The target was a type II toxin-antitoxin system HicA family toxin from Methanocorpusculaceae archaeon Ag1.

Target sequence: MPVSKRKFAAVVQKKGFLEVRNRDHVIFVFTDAAGKPNAKIQTKMSHGTGNDISDRLLVFMAKQMKLGKKAELDKYIDCSISEAQYRTILRKQNFHV

Starting antibody Fv, numbered sequentially along each chain: VH: EVQLVQSGAEVKKPGESLNISCKASGYTFTDSLIAWVRQLPGKGLEWMGIIDPGDSDTRYSPSFQGQVTISADKSISTAYLQWRSLKASDSAVYYCARTTFSGTTIELWGRGTLVTVSS VL: QSVLTQPPSVSGAPGQRVTISCAGSSSNNVGGSKVYWYQQLPGTAPKLLIYGNAVRSSGVPDRFSGSKSGTSASLAITGLQAEDEADYYCQSMDDDDGDYTVFGTGTKVTVL

Predicted complex (target, then binder):
Amino acid sequence: MPVSKRKFAAVVQKKGFLEVRNRDHVIFVFTDAAGKPNAKIQTKMSHGTGNDISDRLLVFMAKQMKLGKKAELDKYIDCSISEAQYRTILRKQNFHV
Amino acid sequence: EVQLVQSGAEVKKPGESLNISCKASGYTFTDSLIAWVRQLPGKGLEWMGIIDPGDSDTRYSPSFQGQVTISADKSISTAYLQWRSLKASDSAVYYCARTTFSGTTIELWGRGTLVTVSS
Amino acid sequence: QSVLTQPPSVSGAPGQRVTISCAGSSSNNVGGSKVYWYQQLPGTAPKLLIYGNAVRSSGVPDRFSGSKSGTSASLAITGLQAEDEADYYCQSMDDDDGDYTVFGTGTKVTVL
């Protein structure tokens, strides 16, 4: 199923990410419980008028988000993985979130 | 520099049409969304709707659906807020605003357009 | 219908701390969404003050701070100054389907 850039951006910001300004890219950085950005957990995509995220880019984004594989990112996007579950996944990898 | 320049103040009568504009400069117009926000005299901010200038995909607050039309012309980097028939209750300041790519954060506000509708 | 409730007004003497609450209902976006804060000085357009619950926008003094706990968010102003006299609005997304942005009811800060 194709994932739109706009839908992706909306979903990740509901689940702990924050869009930050960048001239060349749309960047999302994960935030701790107090709302402080954690630069070690971020992902990016190009602006551009191609409105869907390619499967190749989703594979890279899944790794950047510490989900490992695209299938786990798909679960994150479709709400099968909640923000609380995602924080647990990150904590098991020793991220302070 | 990044700017949103809104059209000037309008004095209208009930039943008249109106089109107010918001011209963007200093960035790639299709990289961000444009939101419209109403502020009634002495009242708070009301989110009206948002447009993706790249494909004209538009979303409205339920309170404004069918009340106004939001559009954009990407060839001249301009967004519009339009009424077919103004009411006295439409008297307000109208802001256009550039949002982040996702539409969640309003990064830059226009100076506002005062619309006065009176008989 | 989503509503973000703020106190209509708060006041403080110069140098004091004031806080502005932004509370959602049990079905409201504050519990699941980021909260943003805007300052509107008299006769001017609003300006982004705080984004992502707690991150200050460029040029915003560190006496402004945001926080979020559960379904409630708060903006704090320490070292209150005359120039802080303005209207303040919180903003979040509607939780139900994430399609709409909603502003808080607004708070006037008065410096005594």

All structures and binding outcomes described here were predicted by computer, and none was measured.

The first mutant, heavy-chain S102T with light-chain D95S, was predicted to hurt binding. Heavy-chain Ser102, in CDR-H3, had hydrogen-bonded to target Gln13 and Glu19, with a further bond from its backbone to Glu19. Light-chain Asp95, in CDR-L3, had only grazed target Lys14. The mutant could not be placed reliably on the target. Threonine keeps the hydroxyl, but its extra methyl may have crowded the site, although either mutation could have been responsible.

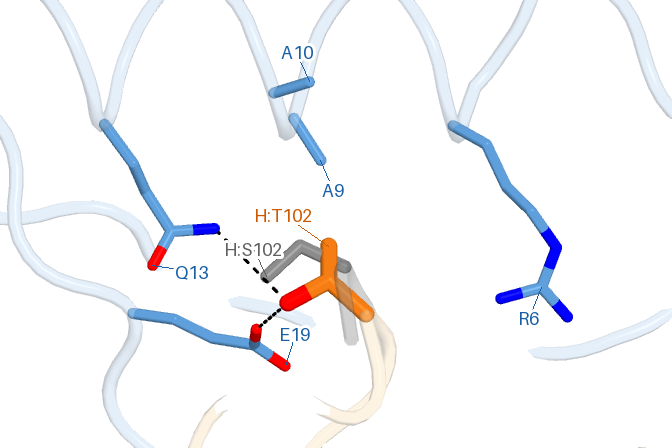
Heavy-chain S102T near target Gln13 and Glu19, with the old side chain in gray, the new one in orange and target residues in blue. Throughout, dashed lines are the polar contacts of just the one model drawn; the text counts only contacts that most of the models share.

Light-chain G52E with D94S was computed to destabilize binding relative to the starting design. Gly52, in CDR-L2, had lightly touched target Leu18 and Gly35, while Asp94, in CDR-L3, had made no consistent contact. No dependable bound structure emerged. A charged glutamate may have fitted poorly beside the target leucine, but its effect was not isolated.

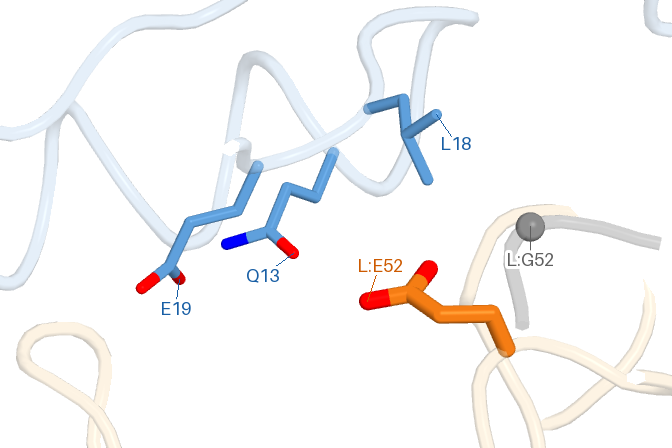
Light-chain G52E with target Gln13, Leu18 and Glu19.

With the starting design still the baseline, heavy-chain S102R alone lowered predicted affinity and left the binding mode uncertain. Arginine can donate hydrogen bonds, but it was probably too long to reproduce those that the short serine had made with target Gln13 and Glu19, despite a charge complementary to the glutamate.

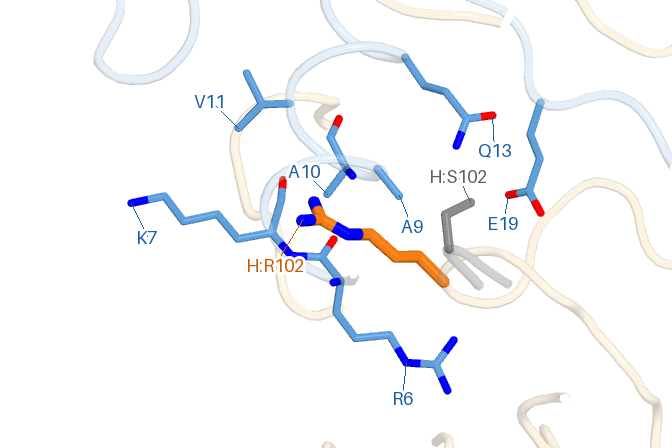
Heavy-chain S102R laid onto the earlier design's pose, with target Ala9, Ala10, Gln13 and Glu19.

The mutant carrying heavy-chain L33Y and S102D was predicted to be detrimental. Leu33, in CDR-H1, had rested against target Arg6, and no trustworthy pose showed what the tyrosine did instead. Aspartate at position 102 removed the hydroxyl and would have put a negative charge next to target Glu19, a plausible cost that could not be separated from that of the bulkier ring.

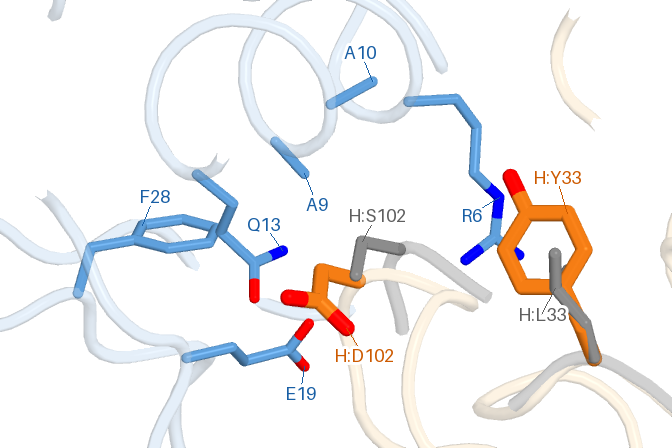
Heavy-chain S102D and L33Y laid onto the earlier design's pose, with target Arg6, Gln13 and Glu19.

Heavy-chain D52E with S102R sent predicted binding down, again without a well-defined complex. Asp52, in CDR-H2, had formed a salt bridge with target Arg6, and glutamate kept that charge on a longer side chain. Since S102R had been unfavorable alone, the result showed only that D52E did not rescue it.

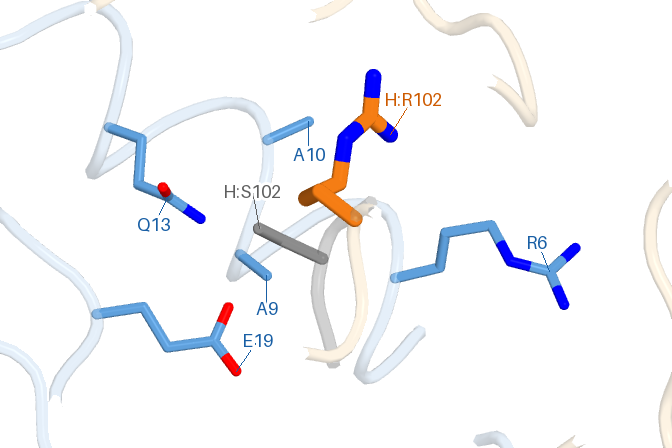
Heavy-chain S102R with target Arg6, Gln13 and Glu19.

Heavy-chain D31Y with light-chain G98D was predicted to help binding. Heavy-chain residue 31, in CDR-H1, lay against target His47 both before and after, and light-chain residue 98, in CDR-L3, kept a marginal contact with target Lys14. Tyrosine may have offered the histidine a broader surface for packing, but the contacts did not reveal which mutation mattered. Both were carried forward in what became the best design so far.

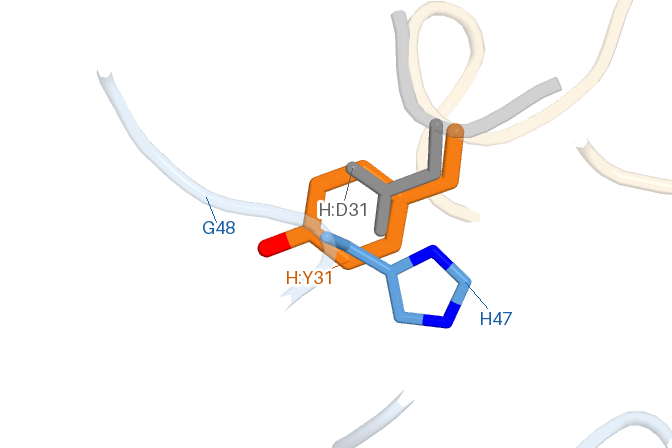
Heavy-chain D31Y with target His47 and Gly48.

Heavy-chain S32F with F101M was modelled as strongly destabilizing for binding, and no reliable pose was found. Ser32, in CDR-H1, had hydrogen-bonded to target Arg21. Phe101, in CDR-H3, had nestled among target Lys5, Arg6, Ala9, Val26 and Met45, with backbone hydrogen bonds to Arg6 and Glu19. Flexible methionine may have filled this largely nonpolar site less well than a flat ring, while phenylalanine at position 32 could not replace the serine's hydrogen bond. Either loss might have accounted for the result.

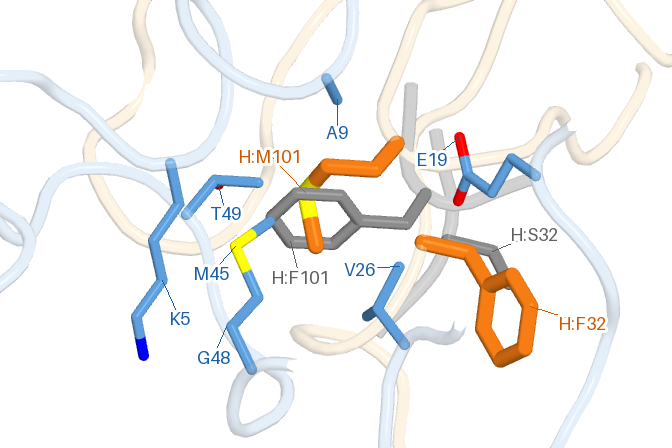
Heavy-chain F101M and S32F with target Lys5, Ala9, Glu19, Val26 and Met45.

Against the best design so far, heavy-chain T105N greatly raised predicted affinity and was kept. Thr105, in CDR-H3, had had no regular partner, and the asparagine only brushed target Glu19 and Arg21, but the antibody shifted on the target. Heavy-chain Tyr31 now lay against target Arg23 and Asp24 and traded its packing with His47 for a backbone hydrogen bond. The salt bridge from heavy-chain Asp52 to target Arg6 was lost, as was the hydrogen bond from heavy-chain Thr100 to target Glu19. The gain therefore seemed to come from the new arrangement, perhaps because replacing a beta-branched residue let the loop settle differently.

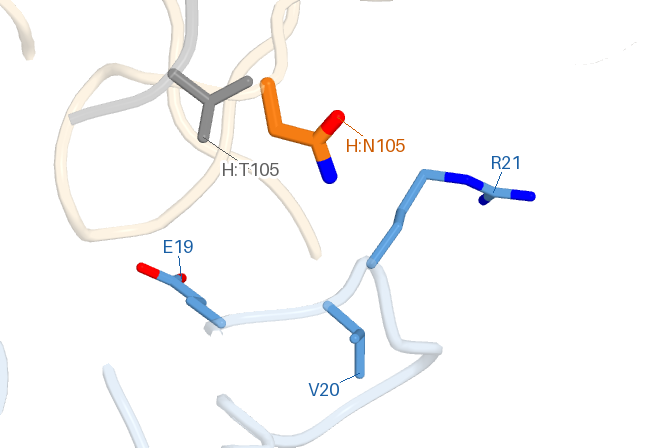
Heavy-chain T105N with target Glu19, Val20 and Arg21.

Heavy-chain S32Y with T104S, built on this new design, was computed to be detrimental. Ser32 had skimmed target His47, whereas the tyrosine lay against target Arg21. Residue 104, in CDR-H3, made no lasting contact in either form. Heavy-chain Tyr31 gained contacts with target Arg21 and His47 but left Asp24, and heavy-chain Asp52 and Asp55 lost their hold on target Gly48. The new contacts apparently did not repay these losses, although the pair alone could not show which mutation caused them.

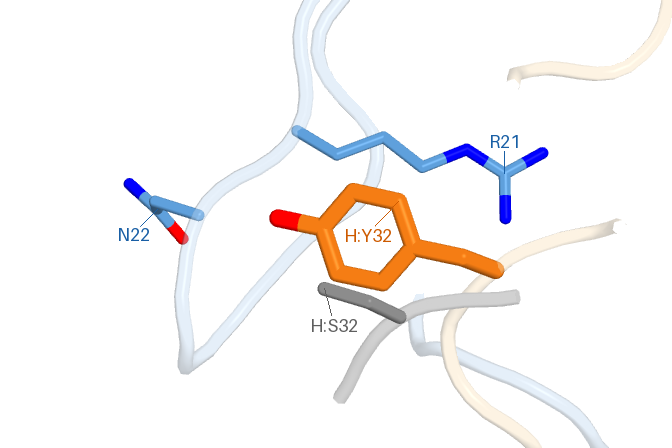
Heavy-chain S32Y with target Arg21 and Asn22.

With heavy-chain R59L and light-chain Y36H, predicted binding fell far below that of the best design so far. Arg59, in CDR-H2, had lain against target Arg6 despite their like charges, and leucine kept the contact without the repulsion. Tyr36, in CDR-L1, had lightly touched target Gln13 and Leu18, of which histidine reached only Leu18. The pose shifted, and despite new contacts elsewhere, heavy-chain Tyr31 lost target Arg23 and Asp24, and heavy-chain Asp52 lost target Gly48. Any benefit from relieving the repulsion appeared to be outweighed by this rearrangement, which either mutation might have triggered.

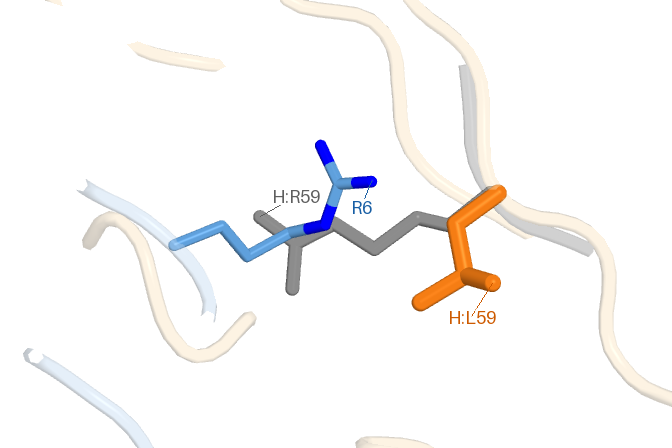
Heavy-chain R59L beside target Arg6, with the old binder laid onto the new pose.

Heavy-chain T100Y was predicted to hurt binding severely. Thr100, in CDR-H3, had rested on target Glu19. The tyrosine also reached target Val20, Arg21 and Val26 and hydrogen-bonded to the Arg21 backbone, while heavy-chain Asp55 and Asp57 picked up target Asn51. However, heavy-chain Tyr31 lost target Arg23, and heavy-chain Asp52 and Asp55 again lost target Gly48. The large ring seemed to have gained local contact at the expense of a better fit in the neighboring loops.

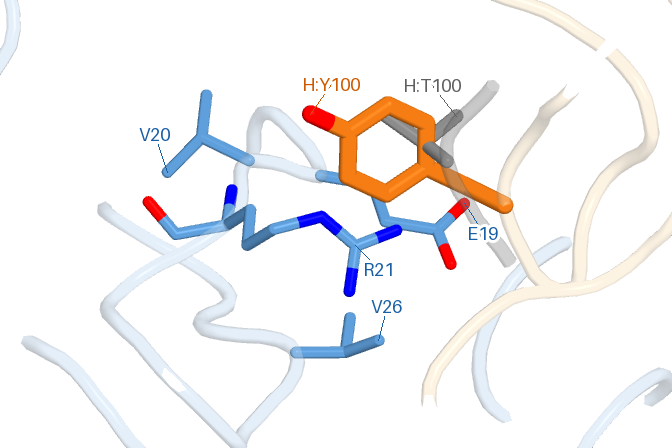
Heavy-chain T100Y with target Glu19, Val20, Arg21 and Val26.

Light-chain S33D was modelled as neutral for binding and was not kept. Ser33, in CDR-L1, had grazed target Gln13 and Lys14, and the aspartate settled against Lys14. The charges were complementary, but no salt bridge appeared, and any attraction may have been offset by the cost of removing water from the charged groups.

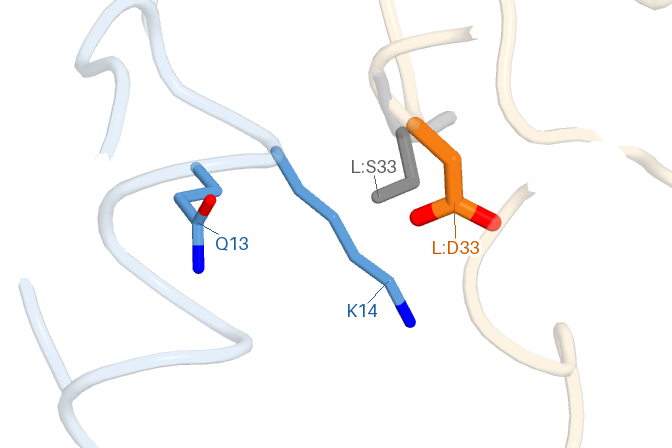
Light-chain S33D with target Gln13 and Lys14.

Relative to the best design so far, heavy-chain S32Y alone lowered predicted affinity. The tyrosine again exchanged a faint contact with target His47 for packing against Arg21, and the same contacts with target Asp24 and Gly48 disappeared. S32Y was thus sufficient to produce these changes without T104S, suggesting that a bulky ring here disturbed how CDR-H1 and CDR-H2 met the target.

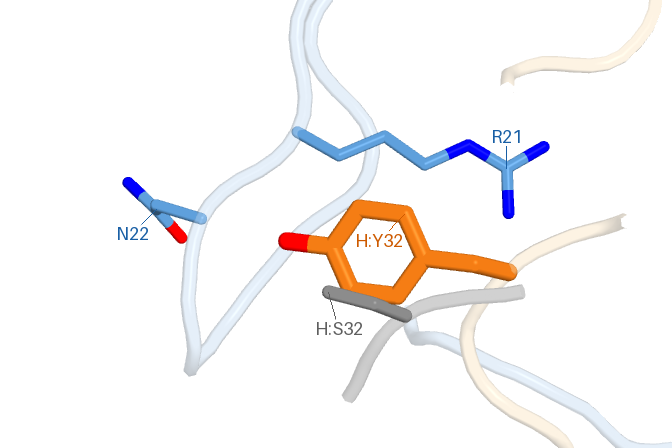
Heavy-chain S32Y shown with target Arg21 and Asn22.

The light-chain Y36S mutant was predicted to be highly detrimental. Serine lost the tyrosine's slight contacts with target Gln13 and Leu18, which seemed too little to explain so large an effect. The ring may instead have supported CDR-H3 or the pairing of the two chains, an inference also consistent with the mutant containing Y36H.

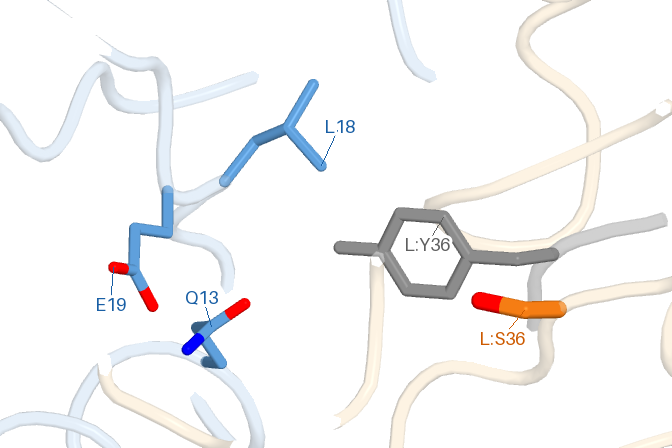
Light-chain Y36S with target Gln13, Leu18 and Glu19.

Heavy-chain S102Y sent predicted binding sharply down from the best design so far. Ser102 had kept its hydrogen bonds to target Gln13 and Glu19 through the earlier shift, and the mutant had no convincing bound arrangement. As with threonine, arginine and aspartate, the result fitted a tight polar site that needed a hydroxyl on a very small side chain.

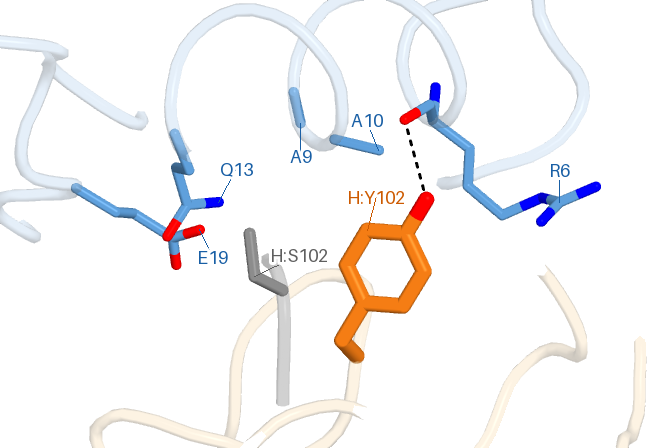
Heavy-chain S102Y with target Ala9, Ala10, Gln13 and Glu19.

Heavy-chain T30Y was predicted to be neutral for binding and was not retained. Both side chains at this CDR-H1 position only skimmed target His47, so the ring probably found little to engage. Elsewhere, light-chain Lys34 gained a hydrogen bond to target Thr31, while light-chain Asp98 lost its packing against target Arg6.

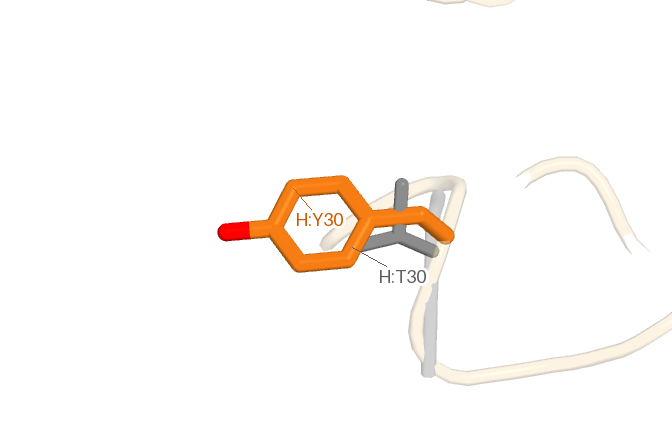
Heavy-chain T30Y, with no target residue close enough to be drawn.

Light-chain D94E was computed to neither stabilize nor destabilize binding and was not kept. Neither acid at this CDR-L3 position made a persistent contact with the target, so the added length presumably changed little.

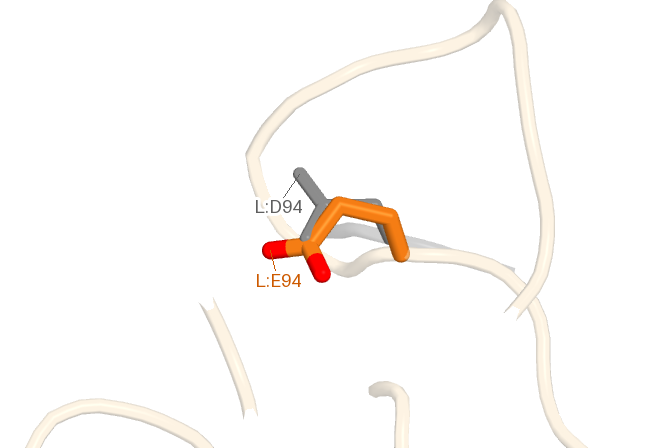
Light-chain D94E, with no target residue near enough to be shown.

The best design overall carried heavy-chain D31Y and T105N and light-chain G98D. It was predicted to bind far better than the starting design, and its interface was modelled with moderate confidence.

Final sequence: VH: EVQLVQSGAEVKKPGESLNISCKASGYTFTYSLIAWVRQLPGKGLEWMGIIDPGDSDTRYSPSFQGQVTISADKSISTAYLQWRSLKASDSAVYYCARTTFSGTNIELWGRGTLVTVSS VL: QSVLTQPPSVSGAPGQRVTISCAGSSSNNVGGSKVYWYQQLPGTAPKLLIYGNAVRSSGVPDRFSGSKSGTSASLAITGLQAEDEADYYCQSMDDDDDDYTVFGTGTKVTVL

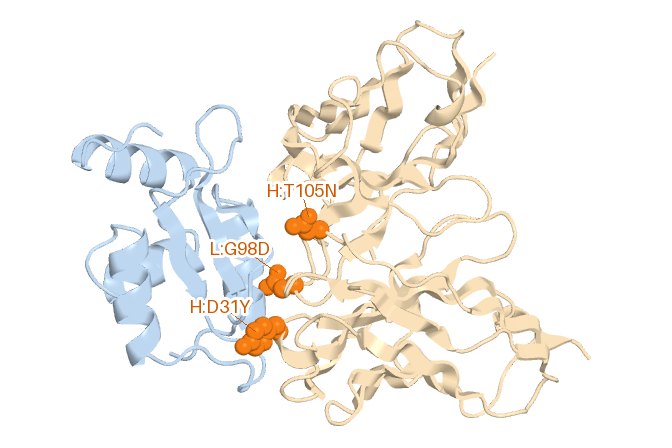
The whole final complex, with the target in pale blue, the binder in pale orange and the side chains that differ from the start as orange spheres.

The predictions favored a binder anchored by heavy-chain CDR-H3, with aromatic Phe101 against the target patch around Ala9, Val26 and Met45, and small, polar Ser102 bonded to target Gln13 and Glu19. In the same loop they favored compact Thr100 and, apparently for its effect on the pose, Asn105, while Glu107 formed a salt bridge with target Arg21. The preferred pose placed heavy-chain Tyr31 against target Arg23 and Asp24, and the short acids of heavy-chain Asp52 and Asp55 along the target loop from His47 to Gly50. Target Arg6 was met by further acids, through salt bridges from heavy-chain Asp57 and light-chain Asp99 and packing from light-chain Asp98. Light-chain Lys34 and Tyr51 covered target Leu18.

The predictions disfavored replacing heavy-chain Ser102, placing large rings at heavy-chain positions 32 or 100, and shrinking light-chain Tyr36, small though its direct contact was. The mutations tried at heavy-chain position 30 and light-chain positions 33 and 94 brought no predicted gain. Once the preferred pose was established, added contacts did not pay off when they displaced heavy-chain Tyr31 and drew CDR-H2 away from target Gly48.